The target is the toxin-antitoxin system antitoxin component of the TIGR02293 family.

Target sequence: MTTVSPAKIAAVMALTPLPRSFAELDDRVRGGLPKSALRASVEHVARTTEERRNLLFRIIPEATFKRRRDLLNPDESEKAERLARVFATAEYVWDSEADAREFLNIPHPLLDGRTPLDVSMTELGARRVEELLWKLFYGIPA

Starting nanobody, numbered sequentially along its chain: QVQLQESGGGLVQPGGSLRLSCAASGTITNNNYMGWYRQAPGKERELVASIYGPDATYYAESVEGRFTISRDNVKNTLYLQMNSLKPEDTAMYYCRDFTRKSWGQGTQVTVSS

Co-folded model of the target and the binder:
Amino acid sequence: MTTVSPAKIAAVMALTPLPRSFAELDDRVRGGLPKSALRASVEHVARTTEERRNLLFRIIPEATFKRRRDLLNPDESEKAERLARVFATAEYVWDSEADAREFLNIPHPLLDGRTPLDVSMTELGARRVEELLWKLFYGIPA
Amino acid sequence: QVQLQESGGGLVQPGGSLRLSCAASGTITNNNYMGWYRQAPGKERELVASIYGPDATYYAESVEGRFTISRDNVKNTLYLQMNSLKPEDTAMYYCRDFTRKSWGQGTQVTVSS
């Protein structure tokens, strides 16, 4: 099964140093990602400043986010990594950040007219979006 | 390297119909992801309708029930049948092949009394 590298996922989250393996990335997620990882991921995906704020606070309530000193909790960190993984996959498939962002933000016929971004807000939905992206990349029949 | 060419635009009265065509230089298959966008003066380009595989379609709420997207794989052509046209449908209409990352040059639709 084709997947984007942990380095590409981490780059979306602006993590430094870049992880060398999925095990290392998983360890960082379990330990709590910095608040900046979620902000960086949202900045790639959202088209406008207003959409950026709305998406951020869909993932973590505003009051909770403001209370976080440095690190997200593990659940919030998993959501940040999931968003980053979906974006990294879209960027790889479309070979363009702008095209990846557009794909995530327009309704898709195979997603019942929902946007890939909206569908990606759950783990199973994110998997559906990643599978769709790989179908587009390899030209696999529907 | 798919080239797309739109046609069928024009001036039409409210309530009228037009059929847009988008001729592709390559083979269109059922696994192609294609669509129609439109852009009115001073507005952002917006997705109007899209089609994926043999029968999966999407329509913007503003055109649902009035527009129909279809394709003919033998003729390598994507269509947009536009019925019950309104002045707010006035825009440049663009064909897009998402799979091959191609855009057409656009065809103007003007709905005016």
């Amino acid at each position: 099964m084709t997947t984007v590298s942990p380095a590409k996922i981490a780059a979306v989250m602006a993590l430094t140093p870049l992880p060398r393996s999925f095990a290392e990335l998983d360890d960082r997620v379990r330990g709590g990602l910095p608040k900046s990882a979620l902000r960086a991921s949202v900045e790639h995906v959202a088209r406008t400043t207003e959409e950026r704020r709305n998406l951020l606070f869909r993932i973590i309530p505003e009051a909770t986010f403001k209370r976080r000193r440095d690190l997200l909790n593990p659940d919030e960190s998993e959501k940040a990594e999931r968003l980053a993984r979906v974006f990294a996959t879209a960027e790889y498939v479309w070979d363009s950040e702008a095209d990846a962002r557009e794909f995530l933000n327009i309704p898709h016929p195979l997603l019942d007219g929902r946007t890939p971004l909206d569908v990606s807000m759950t783990e199973l939905g994110a998997r559906r979006v990643e599978e769709l992206l790989w179908k587009l990349f390899y030209g696999i029949p529907a | 390297q798919v080239q797309l060419q739109e046609s069928g635009g024009g001036l039409v009265q409210p309530g009228g119909s037009l059929r847009l065509s988008c001729a592709a230089s390559g083979t269109i298959t059922n696994n192609n992801y294609m669509g129609w966008y439109r852009q009115a003066p001073g507005k952002e380009r917006e997705l109007v309708a899209s089609i994926y595989g043999p029968d999966a379609t999407y329509y913007a709420e503003s055109v649902e029930g009035r527009f129909t997207i279809s394709r003919d794989n033998v003729k390598n052509t994507l269509y947009l049948q536009m019925n019950s046209l309104k002045p707010e449908d006035t825009a440049m209409y663009y064909c897009r092949d998402f799979t091959r990352k191609s855009w057409g040059q656009g065809t103007q639709v003007t709905v005016s009394s």

Every statement about binding comes from a predicted interface, so structures and outcomes alike are computed rather than measured.

## Design 1: positions 33 and 56

With p.Tyr33Trp + p.Ala56Gly, the modelled interaction gets much stronger than that of the starting nanobody. Tyr33, in the binder's CDR1, rests against target His108 and Pro109. Tryptophan keeps these partners and also reaches target Trp94, Phe103 and Ile106. In CDR2, removing the Ala56 methyl group leaves only glancing contact with target Pro109 and Leu110.

Elsewhere, binder Lys101 gains a salt bridge to target Asp99, while binder Tyr37 loses its hydrogen bond to target Glu102 and binder Phe98 leaves target Trp94. The larger indole ring plausibly covers this hydrophobic patch better, although the design cannot separate the two replacements. Both are carried forward into the baseline, the best design so far.

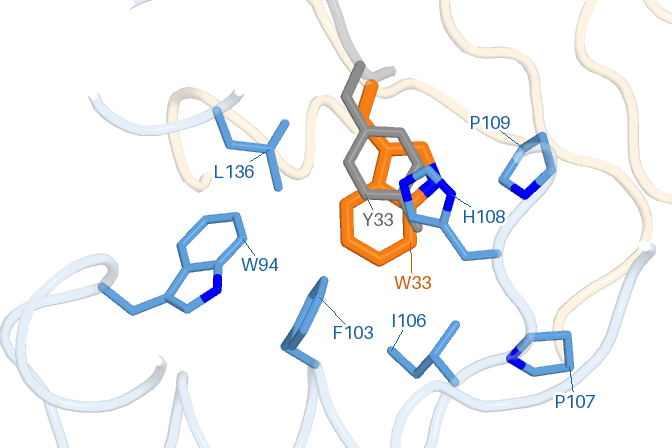
The p.Tyr33Trp replacement, old side chain gray and new one orange, with target residues including Trp94, Phe103, Ile106 and His108 in blue. In every panel, a dashed line is a polar contact in that particular model; the text goes by what most predictions agree on, which may be fewer bonds.

## Design 2: position 33

The replacement p.Trp33Phe is expected to reduce affinity greatly. The baseline's indole spans the target from Trp94 and Phe103 to His108 and Pro109, whereas the phenylalanine variant cannot be placed reliably. Together with the shorter reach of tyrosine, this suggests that the site needs the breadth of a fused ring system and that aromaticity alone is insufficient.

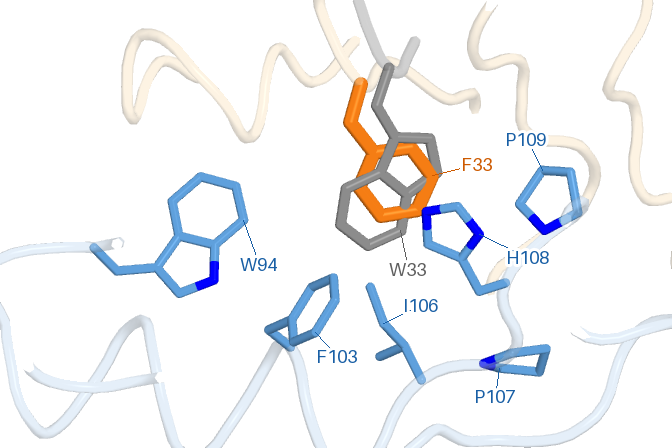
The p.Trp33Phe replacement beside target Trp94, Phe103, Ile106, His108 and Pro109.

## Design 3: positions 31 and 51

With p.Asn31Phe + p.Ile51Tyr, computed binding goes down sharply. Binder Asn31 lies against target Gly139 and hydrogen-bonds to its backbone, while binder Ile51 only grazes target Pro109. Neither new ring finds a lasting partner. The nanobody shifts, and its Trp33 trades target Trp94, Phe103 and Ile106 for Leu110, Pro141 and Ala142. Displacing the indole from its patch may account for the loss, but either replacement could be responsible.

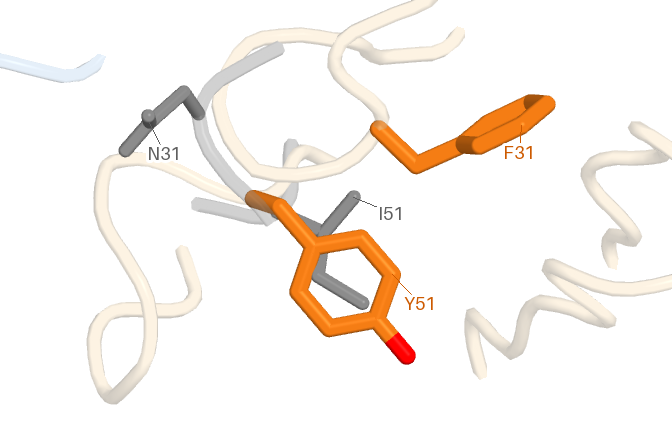
The p.Asn31Phe + p.Ile51Tyr replacements, with the old binder laid onto the new pose and no target residue near enough to draw.

## Design 4: positions 31 and 58

The pair p.Asn31Met + p.Tyr58Val is computed to be highly unfavorable. Methionine lacks the amide of Asn31, the binder's hydrogen-bond partner for target Gly139. Valine is much shorter than Tyr58, which lies across target Pro107, Pro109 and Gly113. Aromatic faces pack well against proline rings, so this loss could matter, but there is no dependable pose from which to judge either change.

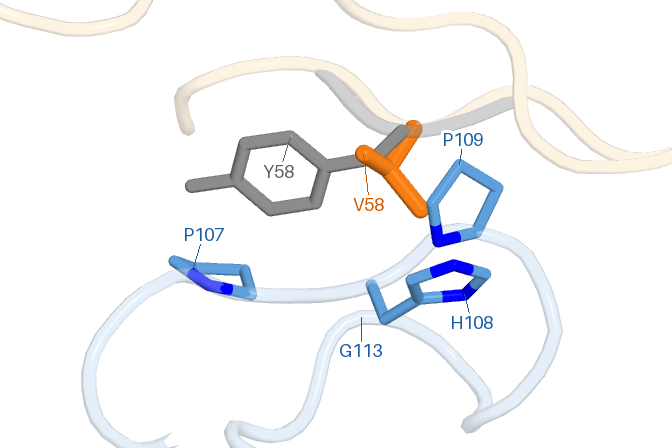
The p.Tyr58Val replacement, laid onto the baseline pose, with target Pro107, His108, Pro109 and Gly113.

## Design 5: alanine at 50

After p.Ser50Ala, the modelled interaction gets much weaker. Ser50, in CDR2, only brushes target Pro107 and Pro109, yet removing its hydroxyl leaves the nanobody without a well-defined binding position. Such sparse contacts do not explain so large an effect. The hydroxyl may help organize the binder's own surface.

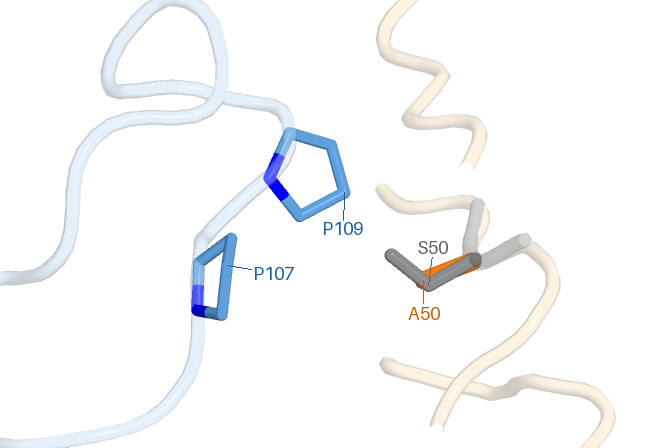
The p.Ser50Ala replacement next to target Pro107 and Pro109.

## Design 6: position 96

Introducing p.Arg96Leu in CDR3 sends computed binding steeply down. Binder Arg96 forms a salt bridge with target Glu102, whereas the shorter, neutral leucine holds no persistent contact. Framework Arg45 pairs with Glu102 instead, and packing is lost between binder Asn31 and target Gly139 and between binder Lys101 and target Asp99. A salt bridge from elsewhere on the nanobody appears to be a poor substitute.

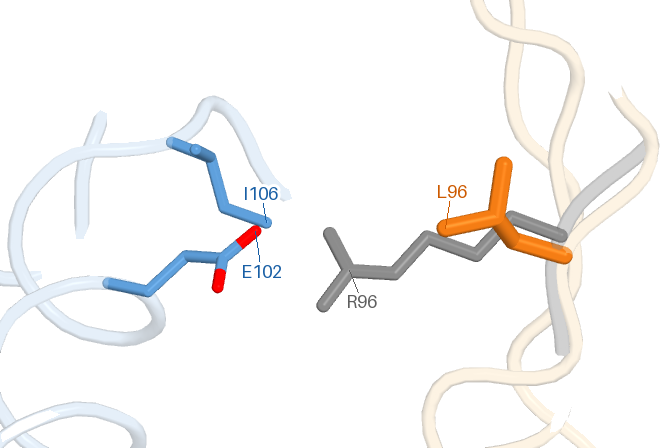
The p.Arg96Leu replacement with target Glu102 and Ile106.

## Design 7: phenylalanine at 50

For p.Ser50Phe, a large reduction in affinity is expected. A bulky nonpolar ring takes the place of a small polar group beside target Pro107 and Pro109, and no trustworthy complex emerges. Crowding is possible, but it cannot explain the alanine result. What both variants share is the loss of serine's hydroxyl.

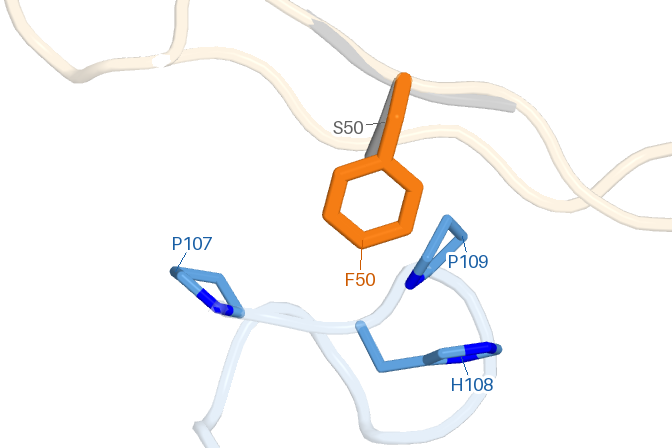
The p.Ser50Phe replacement, superimposed on the baseline pose, near target Pro107, His108 and Pro109.

## Design 8: tryptophan at 52

The CDR2 replacement p.Tyr52Trp makes the modelled interaction far weaker. Tyr52 contacts target His108, Pro109, Leu110, Leu136 and Ala142. Tryptophan retains His108, Leu110 and Leu136 and adds Leu132, but gives up Pro109 and Ala142. Since it still meets a largely hydrophobic surface, the difficulty may lie in fitting a wide, rigid ring among the leucines.

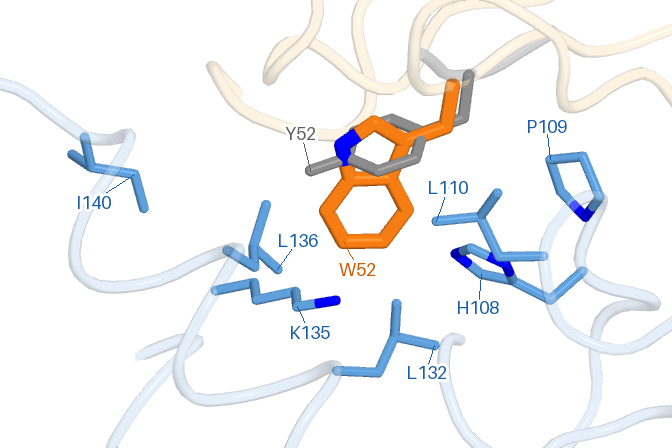
The p.Tyr52Trp replacement among target residues including His108, Leu110, Leu132 and Leu136.

## Design 9: positions 50 and 96

Combining p.Ser50Phe + p.Arg96Lys is computed to be very unfavorable. Lysine preserves the charge that binder Arg96 offers to target Glu102, but the pose is too uncertain to show whether the salt bridge survives. Phenylalanine at 50 already carries a heavy predicted penalty alone, so this design shows only that lysine does not rescue it.

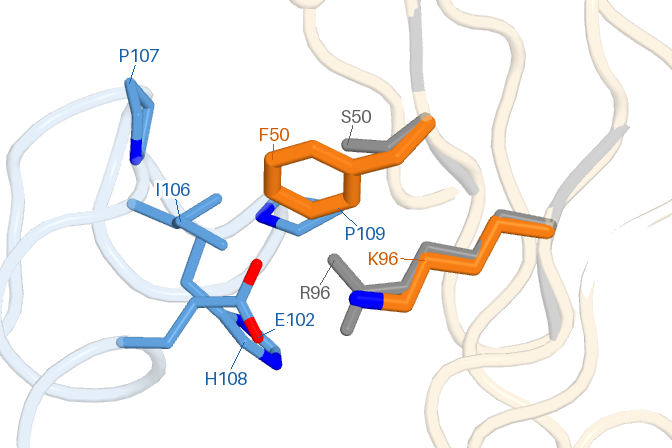
The p.Ser50Phe + p.Arg96Lys replacements, laid onto the baseline pose, with target Glu102, Ile106, Pro107, His108 and Pro109.

## Design 10: positions 31 and 52

With p.Asn31Ile + p.Tyr52Asp, computed binding falls far below the baseline. Isoleucine removes the binder's amide beside target Gly139, and aspartate puts a short, charged group where tyrosine meets target Leu110 and Leu136. Burying a carboxylate among leucines is generally costly. That explanation remains an inference, because the replacements come together and the variant has no reliable placement.

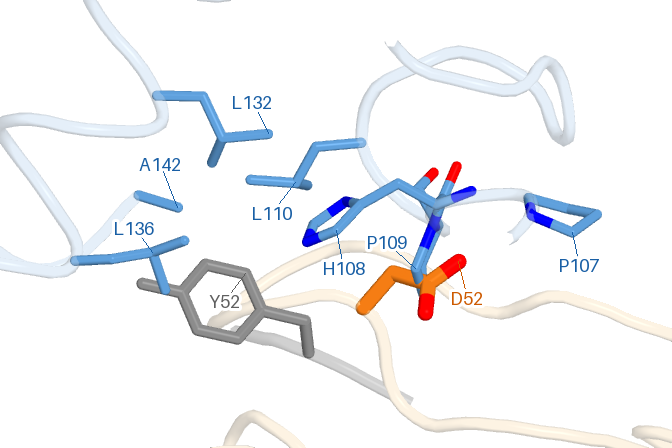
The p.Tyr52Asp replacement, overlaid on the baseline pose, with target residues including His108, Pro109, Leu110 and Leu136.

## Design 11: methionine at 52

The replacement p.Tyr52Met is expected to enhance affinity. Methionine keeps tyrosine's contacts with target His108, Leu110 and Leu136, releases Pro109 and Ala142, and reaches the helical residues Leu132 and Lys135. Tryptophan makes nearly the same exchange with the opposite outcome, which suggests that the benefit comes from a slender, flexible chain adapting to the leucines and extending to Lys135.

Binder Trp33 now also meets target Leu136, binder Ser50 settles against target Pro109, and binder Arg100 contacts target Pro141. In exchange, binder Asn31 loses both its hydrogen bond and its packing with target Gly139, and binder Lys101 loses packing with target Asp99 while keeping the salt bridge. Met52 joins Trp33 and Gly56 in the new baseline.

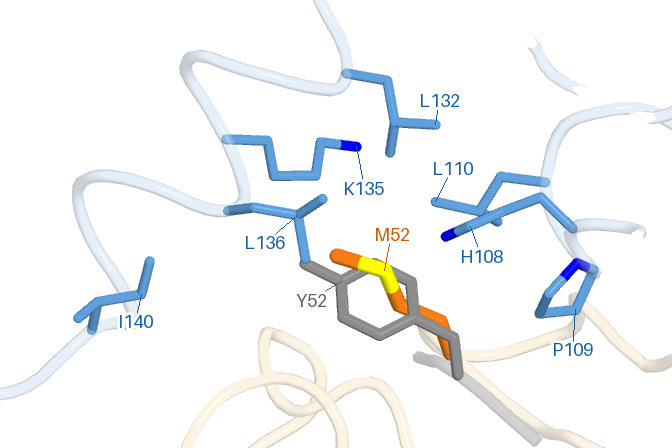
The p.Tyr52Met replacement among target residues including His108, Leu110, Leu132, Lys135 and Leu136.

## Design 12: valine at 50

On this baseline, p.Ser50Val makes the modelled interaction much weaker. Serine sits directly against target Pro109, but the valine variant yields no convincing pose. A branched, nonpolar side chain is apparently a poor stand-in for a small hydroxyl-bearing one, even when the increase in size is modest.

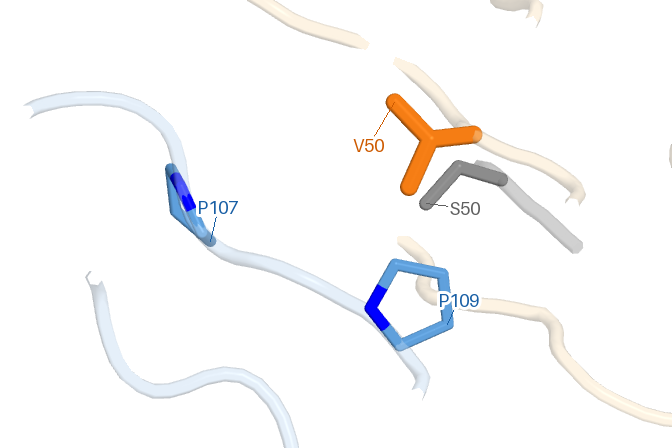
The p.Ser50Val replacement beside target Pro107 and Pro109.

## Design 13: positions 52 and 96

Together, p.Met52Trp + p.Arg96Lys are expected to reduce affinity severely. They alter both the binder's packing against the target's leucines and its salt bridge to target Glu102, and the resulting contacts cannot be assigned with confidence. The outcome agrees with the earlier tryptophan at 52, so lysine's own effect stays unresolved.

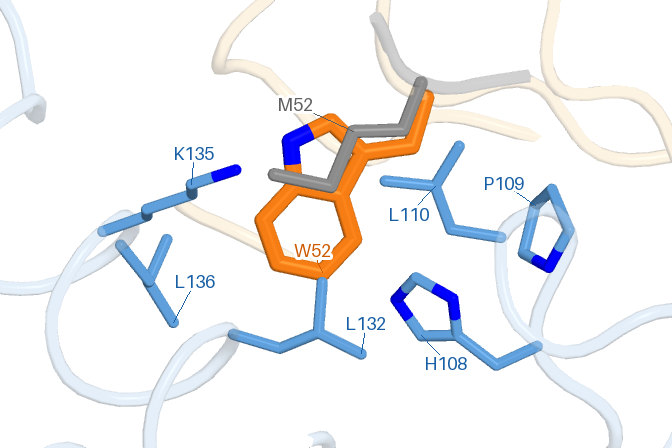
The p.Met52Trp replacement with target His108, Pro109, Leu110, Leu132, Lys135 and Leu136.

## Design 14: position 100

After p.Arg100Ser, computed binding is essentially unchanged. Arg100, in CDR3, leans on target Pro141, while the shorter serine has no consistent partner. Binder Trp33 also loses its contact with target Leu136. Neither contact appears to contribute much, and the positive charge here seems dispensable. The baseline retains Arg100.

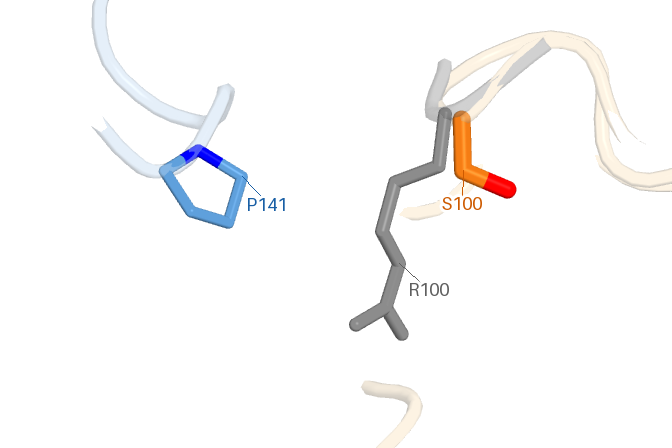
The p.Arg100Ser replacement near target Pro141.

## Design 15: tyrosine at 50

The replacement p.Ser50Tyr is computed to be strongly unfavorable. Serine's contact with target Pro109 gives way to a complex whose geometry is uncertain. Tyrosine does carry a hydroxyl, but at the far end of a large ring. If that group matters at this position, it probably has to sit close to the backbone on a small side chain.

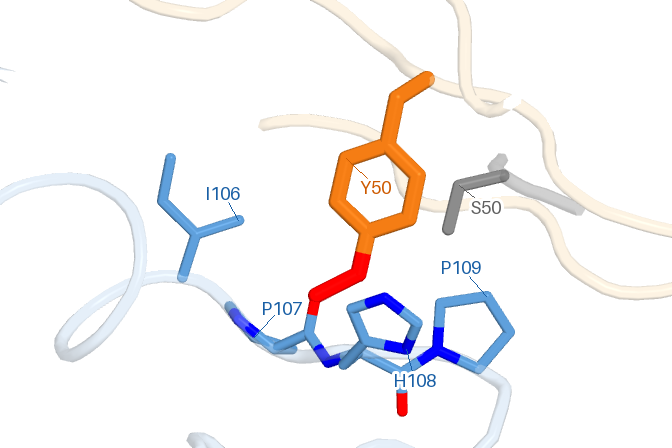
The p.Ser50Tyr replacement alongside target Ile106, Pro107, His108 and Pro109.

## Design 16: positions 33 and 57

With p.Trp33Ile + p.Thr57Met, the modelled interaction gets far weaker. Binder Trp33 covers a broad patch including target Trp94, Phe103 and Ile106, whereas binder Thr57 merely skims target Pro109. The variant has no settled pose. Isoleucine is hydrophobic but lacks the indole's flat expanse, an explanation consistent with the phenylalanine result, though a contribution from Met57 cannot be excluded.

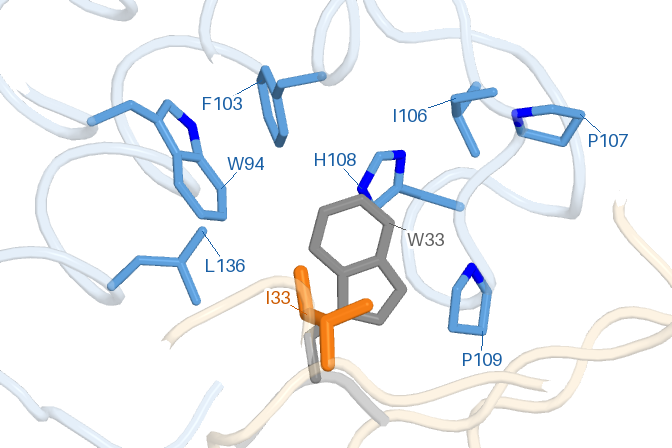
The p.Trp33Ile replacement with target residues including Trp94, Phe103, Ile106 and Leu136.

## Design 17: positions 50 and 58

For p.Ser50Arg + p.Tyr58Phe, computed binding goes down by a wide margin. Arginine introduces a long, charged chain where serine meets target Pro109. Phenylalanine keeps the ring that Tyr58 lays over target Pro107, Pro109 and Gly113, but drops the hydroxyl. No credible pose shows the new contacts. The other results at 50 make arginine the likelier cause, although phenylalanine at 58 is untested alone.

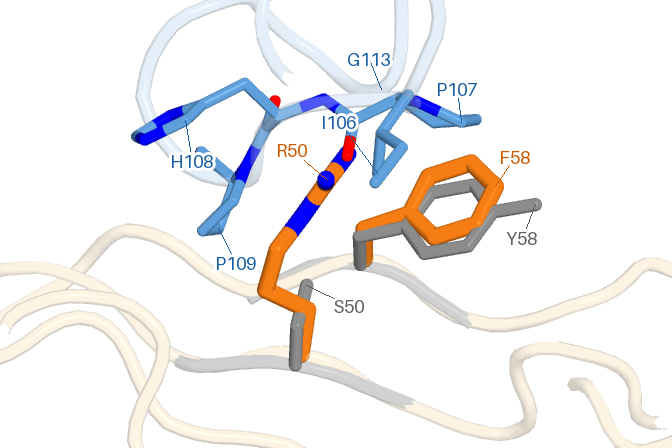
The p.Ser50Arg + p.Tyr58Phe replacements, laid onto the baseline pose, with target residues including Pro107, Pro109 and Gly113.

## What the target asks of a binder

The best design overall is design 11, which carries p.Tyr33Trp + p.Tyr52Met + p.Ala56Gly. Its interface is predicted with confidence, and its modelled interaction is much stronger than that of the starting nanobody.

Final sequence: QVQLQESGGGLVQPGGSLRLSCAASGTITNNNWMGWYRQAPGKERELVASIMGPDGTYYAESVEGRFTISRDNVKNTLYLQMNSLKPEDTAMYYCRDFTRKSWGQGTQVTVSS

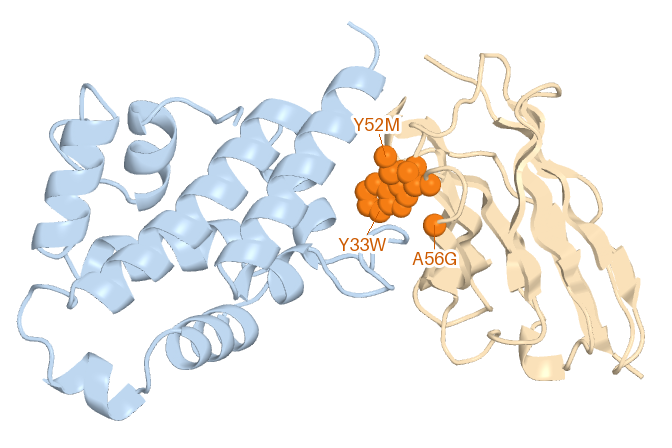
The whole final complex, with the target pale blue, the binder pale orange and the side chains that differ from the start as orange spheres.

The predictions favor hydrophobic side chains shaped to particular parts of the target's Ile106 to Leu110 loop and its neighboring helices. Binder position 33 does best with a broad tryptophan that reaches target Trp94 and Phe103, and position 52 with a flexible methionine against target Leu110, Leu132 and Leu136. They also favor keeping a small, polar serine at 50 and, on less direct evidence, tyrosine at 58 over the target's prolines.

Positive charges complement this packing, with binder Arg96 paired to target Glu102 and binder Lys101, which is never varied, paired to target Asp99. Position 100 tolerates serine. The predictions argue against smaller side chains at 33, tryptophan or probably a negative charge at 52, leucine in place of the charge at 96, and every replacement tried for Ser50, however modest its contacts look.